# Residue replacements in a minibinder against a bacterial toxin

The target is a bacterial toxin: MPNSYTNSKQAEKDINHITKRSMADFGEVQTDKYLEGLAEALIKISLAPKLGRRFIHGETQQTYLYYRYISHIIYYRERKNDIFIIRILHTKMLPKKHL

The starting minibinder is: MSEAERLGAEGKKHVEVIFKEKGVEYETLTVEYKTEPGEDDDDKDPSFVVRFKLKKPLSKDDKELTQRVVHLTIDLRRLADKVGVQVVVQQVQ

The two are predicted to dock like this:
Amino acid sequence: MPNSYTNSKQAEKDINHITKRSMADFGEVQTDKYLEGLAEALIKISLAPKLGRRFIHGETQQTYLYYRYISHIIYYRERKNDIFIIRILHTKMLPKKHL
Amino acid sequence: MSEAERLGAEGKKHVEVIFKEKGVEYETLTVEYKTEPGEDDDDKDPSFVVRFKLKKPLSKDDKELTQRVVHLTIDLRRLADKVGVQVVVQQVQ
């Protein structure tokens, strides 16, 4: 069965923020390595969505999945033909405040 | 031809170069300049939506193709910095 993912616009902005912060703190070589691992994680969960842990958002009753990649958590949900990447948030951020 | 269609066509030329450079073959590729949010997305900022279907589907057994697609997506996002407009990646099957 083919597996696909779609980033939300907010998830793309999250990646851009991660990139800019990492460039400032660690420079290009380390940032490139971090982004390669993040992109690989996105592909991995698109191929096997059940790798994430289940989370139900209390206000919307929407079921989300989350998968940790180093210092960030990828929040996503399954759709009929893909996974939809909702946010990519630092592990210290509260999901209900940012979802 | 609208402005959005012209921007999308110009963006597609840049995107096609990146696919060629990374050695990633596609069955379909569209690049659209969008100024309005999609149904599942509340963000109103304009974006280039890069939608592609790979000629060969990804599989866990083909790690070389997976790596090329990883590097492709990184370069597509770097294009956003160069052009000053967000790039949204959509891989379809």

All structures and binding outcomes here come from computed models of the complex, not from measurements.

## Round 1: H71N

H71N, in the binder's helix 2, comes out about level with the starting design in the prediction. Histidine rests against target E36, while the smaller asparagine only grazes it, suggesting that this contact contributes little. The starting design remains the parent, the best design so far.

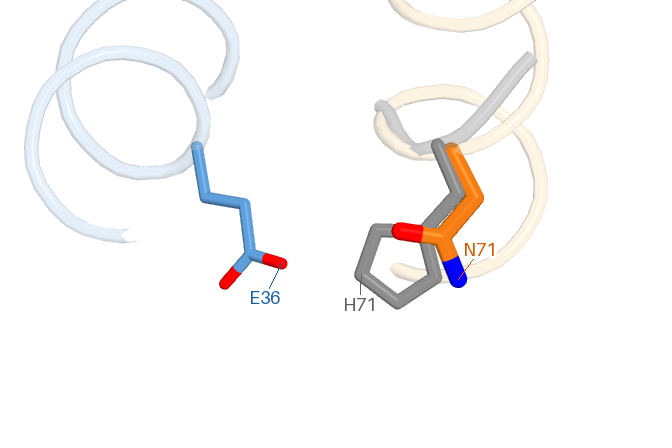
H71N beside target E36, with the old side chain gray, the new one orange and the target's residues blue. Here and below, any dashes link polar atoms that lie close in one sampled model; the text counts only contacts that most of the models share.

## Round 2: D43W and Q67N

Pairing D43W in a loop with Q67N in helix 2 has a negative predicted effect, so neither is kept. In the parent, D43 touches target K9 and forms a salt bridge with K13, whereas Q67 hardly reaches target E36. The variant cannot be placed reliably on the target. Losing the charge pair is a plausible cause, though the replacements are not separated.

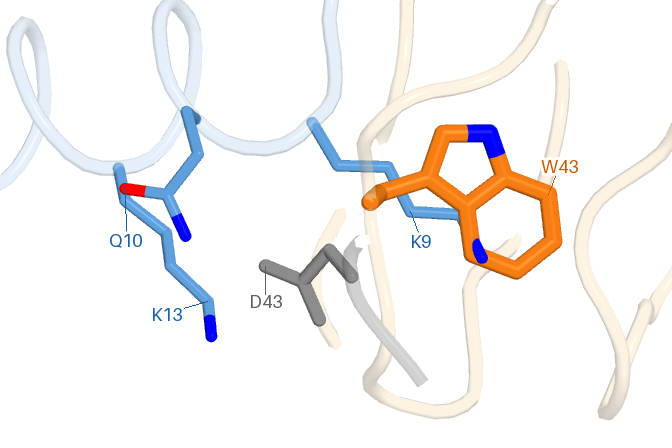
D43W laid onto the parent's pose, near target K9, Q10 and K13.

## Round 3: V92I

The predicted effect of V92I, in the binder's tail, is neutral. Either side chain just brushes target S4, so the extra carbon appears to find little to hold. Binder T66 also loses contact with target I43. The parent stays.

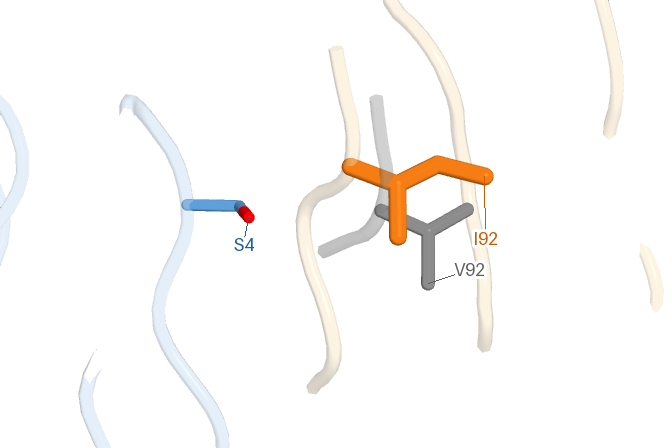
V92I next to target S4.

## Round 4: H71Y

With H71Y in helix 2, the prediction is essentially unchanged. Tyrosine preserves the packing against target E36 and adds a hydrogen bond to it, yet does not displace the parent. Since asparagine also ties, position 71 seems tolerant, and an added hydrogen bond need not be a gain.

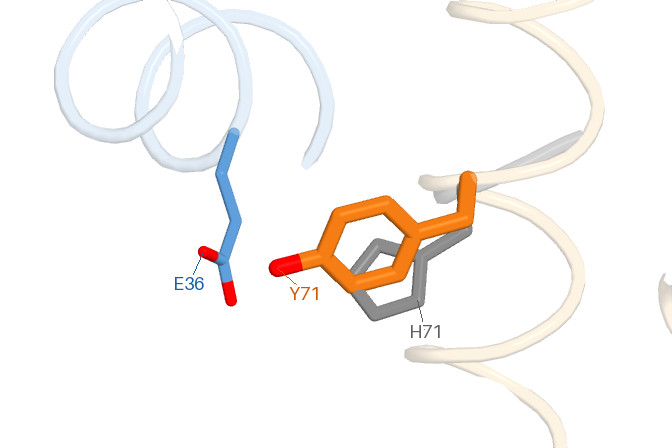
H71Y alongside target E36.

## Round 5: V70L, V88H and Q90S

V70L in helix 2, with V88H and Q90S in strand 3, comes out behind in the prediction and is dropped. The parent's V70 nestles against target E36, A39 and E40, its V88 against target K9 and E12, and its Q90 against target T6. No dependable pose emerges for the variant. Larger side chains may crowd the valine sites, or serine may be too short.

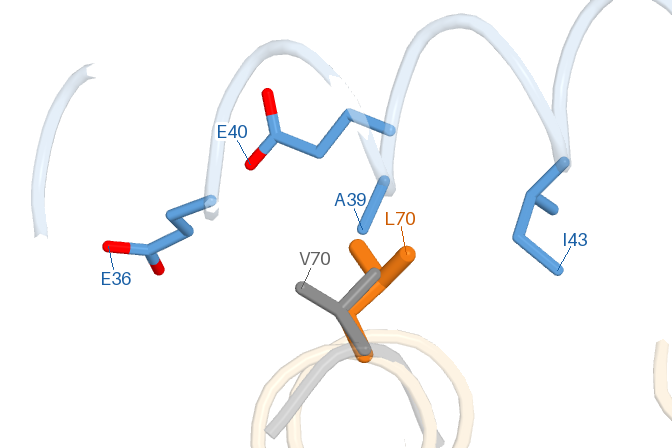
V70L among target E36, A39, E40 and I43.

## Round 6: Q86G

The loop replacement Q86G makes little predicted difference, and the parent stands. Glutamine hydrogen-bonds to the backbone of target K9 and lies against E12 and K13. Glycine holds no lasting contact, and hydrogen bonds to target S4 and Y5 disappear elsewhere. The contacts do not explain why these losses are tolerated.

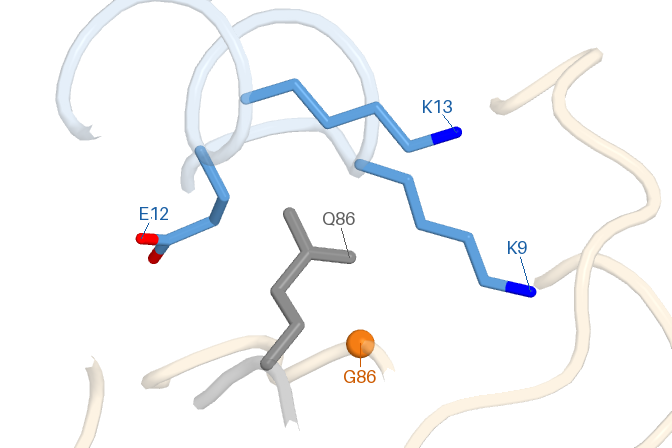
Q86G near target K9, E12 and K13.

## Round 7: K60E and Q91L

K60E in a loop and Q91L in strand 3 together come out far ahead in the prediction and form the new parent. Position 60 stays at the fringe, skimming target L47 and now A48. Leucine 91 keeps the backbone pairing with target Y5 and now packs against that residue, as does binder V89, though the hydrogen bond from 91 to target S4 goes. Nonpolar cover for the tyrosine could explain the gain, but the charge reversal at 60 may contribute.

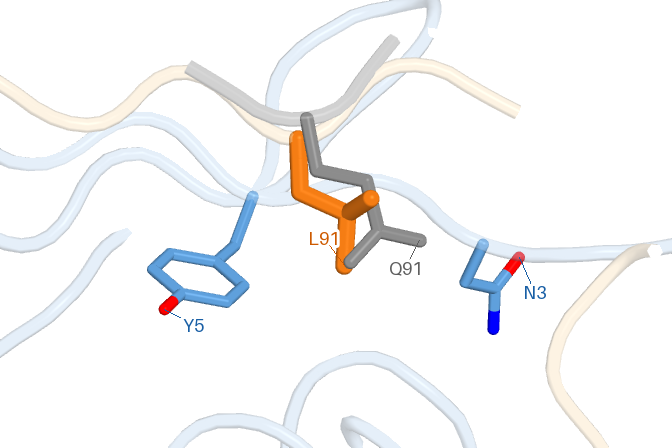
Q91L with target N3 and Y5.

## Round 8: K34Y, D41E and V88K

Combining K34Y in strand 1, D41E in a loop and V88K in strand 3 has a strongly negative predicted effect. In the parent, K34 grazes target K9, V88 packs against it, and D41 touches target S8 and hydrogen-bonds to the K9 backbone. The variant's placement is uncertain, and it is discarded. A lysine at 88 might repel target K9, and the longer glutamate might misplace its carboxylate.

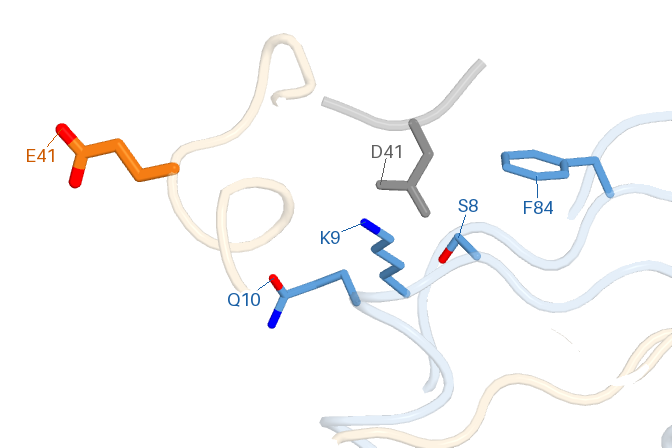
D41E laid onto the parent's pose, with target S8, K9, Q10 and F84.

## Round 9: V89I

For V89I in strand 3 the predicted effect is positive, and the replacement is carried forward. Both residues hydrogen-bond through their backbone to target N7 and E12. Isoleucine shares valine's strand-friendly branching, but it loses the packing against target Y5, so the contacts leave the gain unexplained.

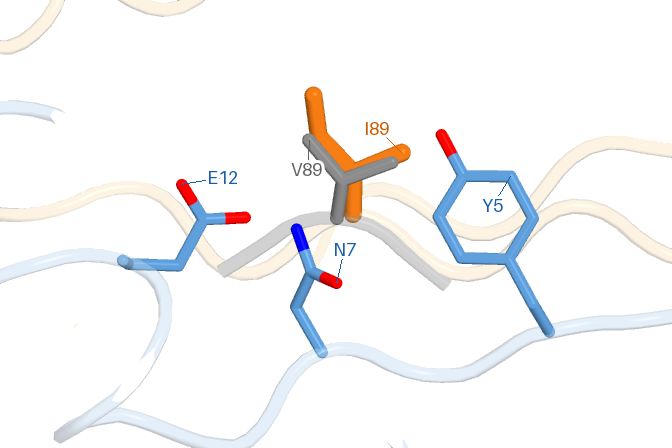
V89I beside target Y5, N7 and E12.

## Round 10: Q93H

Q93H, at the binder's C terminus, falls behind in the prediction. Histidine retains glutamine's contacts with target N3 and S4 and also reaches P2. Nothing here accounts for the decline, but touching more of the target is evidently not enough. Glutamine stays.

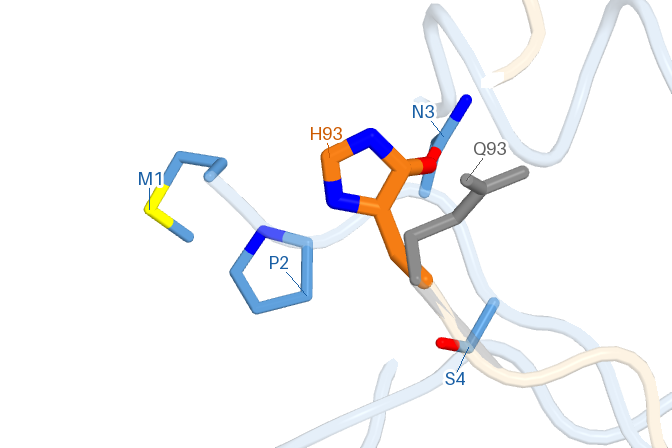
Q93H near target M1, P2, N3 and S4.

## Round 11: S59M

S59M, in a loop, ties with the parent in the prediction and is not kept. Methionine could in principle pack against a leucine, but like serine it only skims target L47.

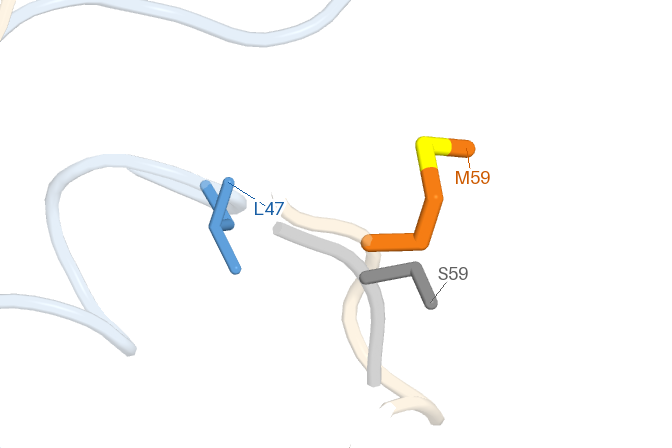
S59M next to target L47.

## Round 12: D43F

The loop replacement D43F has a negative predicted effect. Phenylalanine lies against target K9 and K13 but gives up the backbone hydrogen bond to K9 and the salt bridge with K13. Made alone, this change suggests that these lysines prefer an acidic partner to a nonpolar ring. The parent keeps D43.

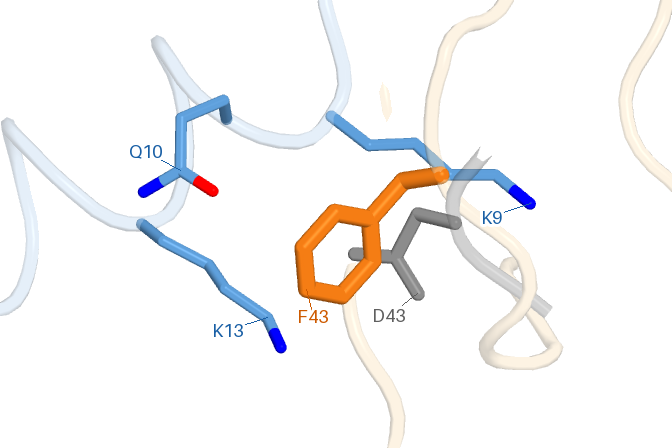
D43F with target K9, Q10 and K13.

## Round 13: I74M

I74M in helix 2 comes out ahead in the prediction and joins the parent. Methionine keeps isoleucine's packing against target L35 and E36 and extends it to D32. Its longer, flexible chain probably follows the target helix more closely. Nearby, binder Q67 gains a hydrogen bond to target E36.

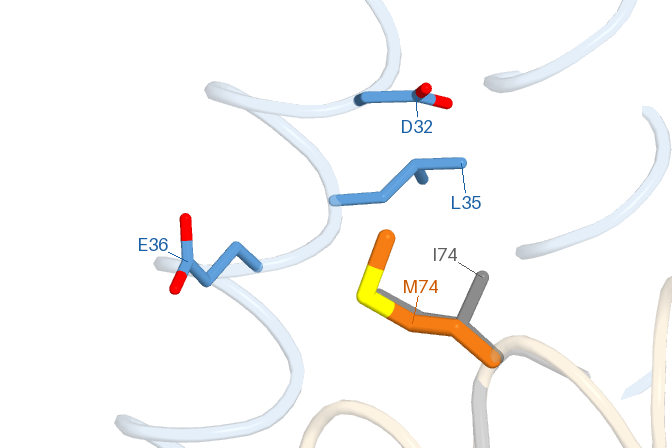
I74M against target D32, L35 and E36.

## Round 14: D41H and M74H

The predicted effect of D41H in a loop with M74H in helix 2 is negative, and both are dropped. H41 loses aspartate's hold on target S8 and K9. H74 only grazes target T19 and L35, where methionine packed along D32, L35 and E36. Binder V69 and V70 also lose some packing. A polar ring may seat the helix poorly, although either replacement could be responsible.

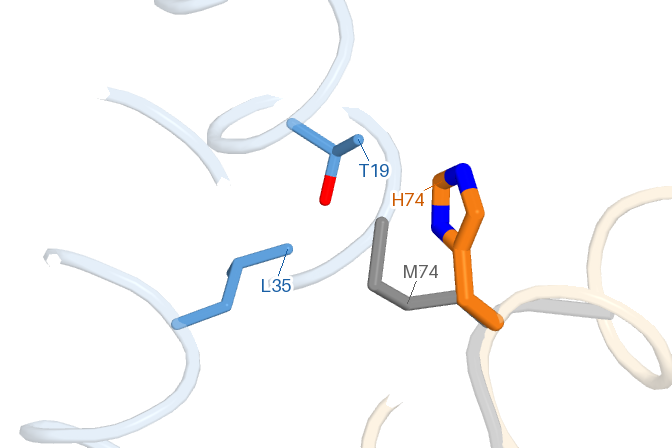
M74H near target T19 and L35, with the parent laid onto the new pose.

## Round 15: D43I and R78V

D43I in a loop and R78V in helix 2 leave the design far behind in the prediction. I43 touches target K9 and Q10 but cannot form aspartate's salt bridge with K13. V78 loses arginine's bridge to target D32 and finds no steady substitute. Removing charge pairs at separate sites likely compounds the cost, and the parent is retained.

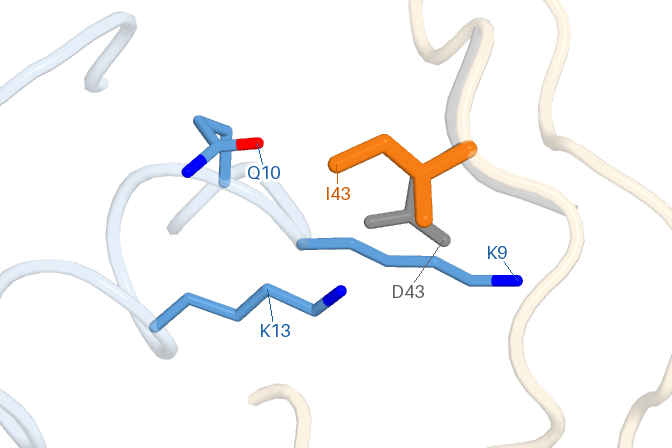
D43I beside target K9, Q10 and K13.

## Round 16: T73I, R77M and R78Y

T73I, R77M and R78Y, all in helix 2, come out even in the prediction. Position 73, formerly marginal, now packs against target Y5, A39 and I43. M77 trades the salt bridge with target E12 for contact with L35, L38 and A39, keeping I15. Y78 replaces the bridge to target D32 with hydrogen bonding and packs against T19, T31, D32 and L35. The new packing may simply offset the lost bridges and binder D41's release of target S8 and K9. The parent is unchanged.

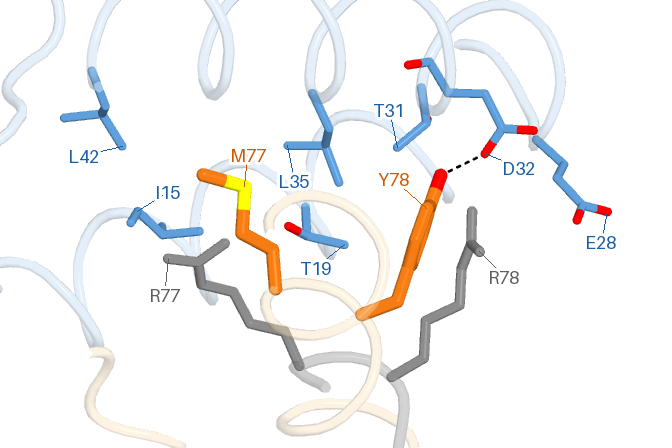
R77M and R78Y among target I15, T19, E28, T31, D32, L35 and L42.

## Round 17: E36Y

E36Y, in a binder loop, has a strongly negative predicted effect and is rejected. Glutamate scarcely meets target K9, and tyrosine only brushes T6, N7 and K9. Elsewhere, binder D40 loses target R79 and F84, and binder D41 loses target S8. The ring may rearrange this acidic loop, but its direct contacts do not explain so large a drop.

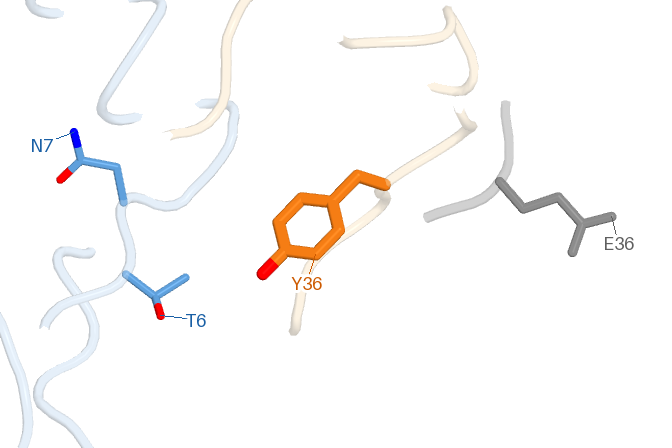
Binder E36Y near target T6 and N7, with the parent laid onto the new pose.

## Round 18: D43S and I89V

With D43S in a loop and I89V in strand 3, the design comes out behind in the prediction, so the parent stays. Serine keeps the contacts with target K9 but lacks the charge to bridge to K13. Valine keeps its backbone bonds and regains target Y5, yet reverses the favorable replacement of round 9. Both changes plausibly contribute.

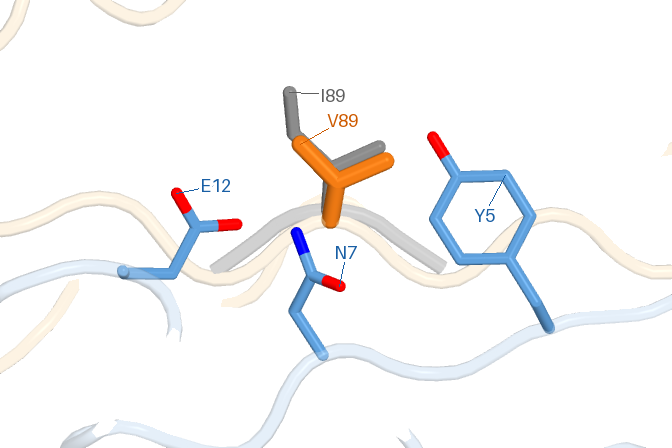
I89V with target Y5, N7 and E12.

## Round 19: K63E, Q86I and L91H

The predicted effect is positive for K63E in helix 2, Q86I in a loop and L91H in strand 3, and all are kept. Position 63 makes no steady contact before or after. I86 spreads over target K9, E12 and K13, where the parent's glutamine meets only K13. H91 keeps the backbone pairing with target Y5, shifts its packing to S4 and adds a backbone hydrogen bond there.

Elsewhere, binder E60 settles against target L47 and binder Q67 bonds to target E40, while binder D40 releases target R77, R79 and F84. Broader packing at 86 may help, but no single replacement can be credited.

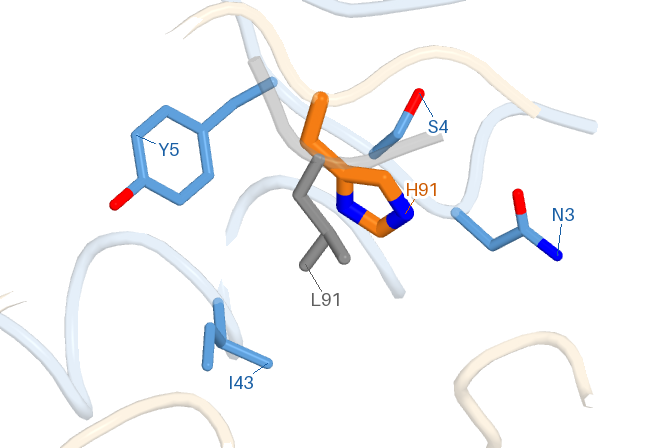
L91H with target N3, S4, Y5 and I43.

## The resulting design

The best design carries K60E, K63E, I74M, Q86I, V89I and Q91H. It comes out far ahead of the start in the prediction, with a confidently modelled interface.

Its sequence is: MSEAERLGAEGKKHVEVIFKEKGVEYETLTVEYKTEPGEDDDDKDPSFVVRFKLKKPLSEDDEELTQRVVHLTMDLRRLADKVGVIVVIQHVQ

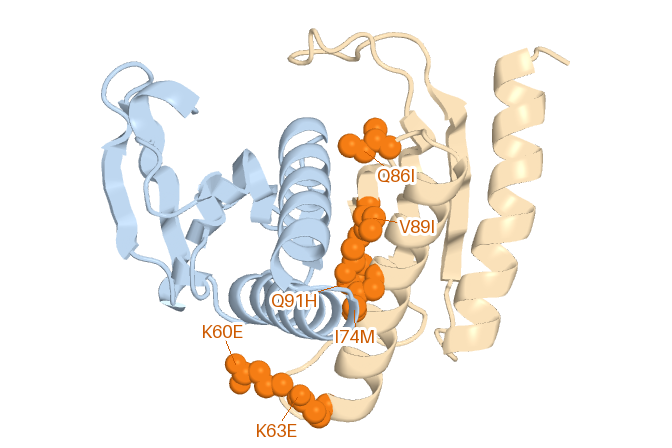
The final complex, with the target pale blue, the binder pale orange and side chains that differ from the start as orange spheres.

## What this target wants from a binder

The predictions favor a strand paired with the target's N-terminal strand, through the backbones of binder 89 and 91 and of target N7 and Y5. Isoleucine is preferred to valine at 89. Leucine or histidine at 91, isoleucine at 86 and glutamates at 60 and 63 appear in improved designs, though only in combinations.

They also favor a nonpolar face on helix 2, with V69 against target I43, V70 against target A39 and a flexible methionine at 74 along target D32, L35 and E36. Binder R77 and R78 pair with target E12 and D32, and exchanging those charges for wider packing only breaks even.

Near target K9 and K13, the predictions favor an acidic loop with D43 and D45. Avoid replacing binder D43, since every variant lacking it falls behind, and avoid tyrosine at binder 36. Changes at binder 41 and 88 also warrant caution, although they were tried only alongside others. The replacements tried at binder 59, 71 and 92 offer no predicted gain.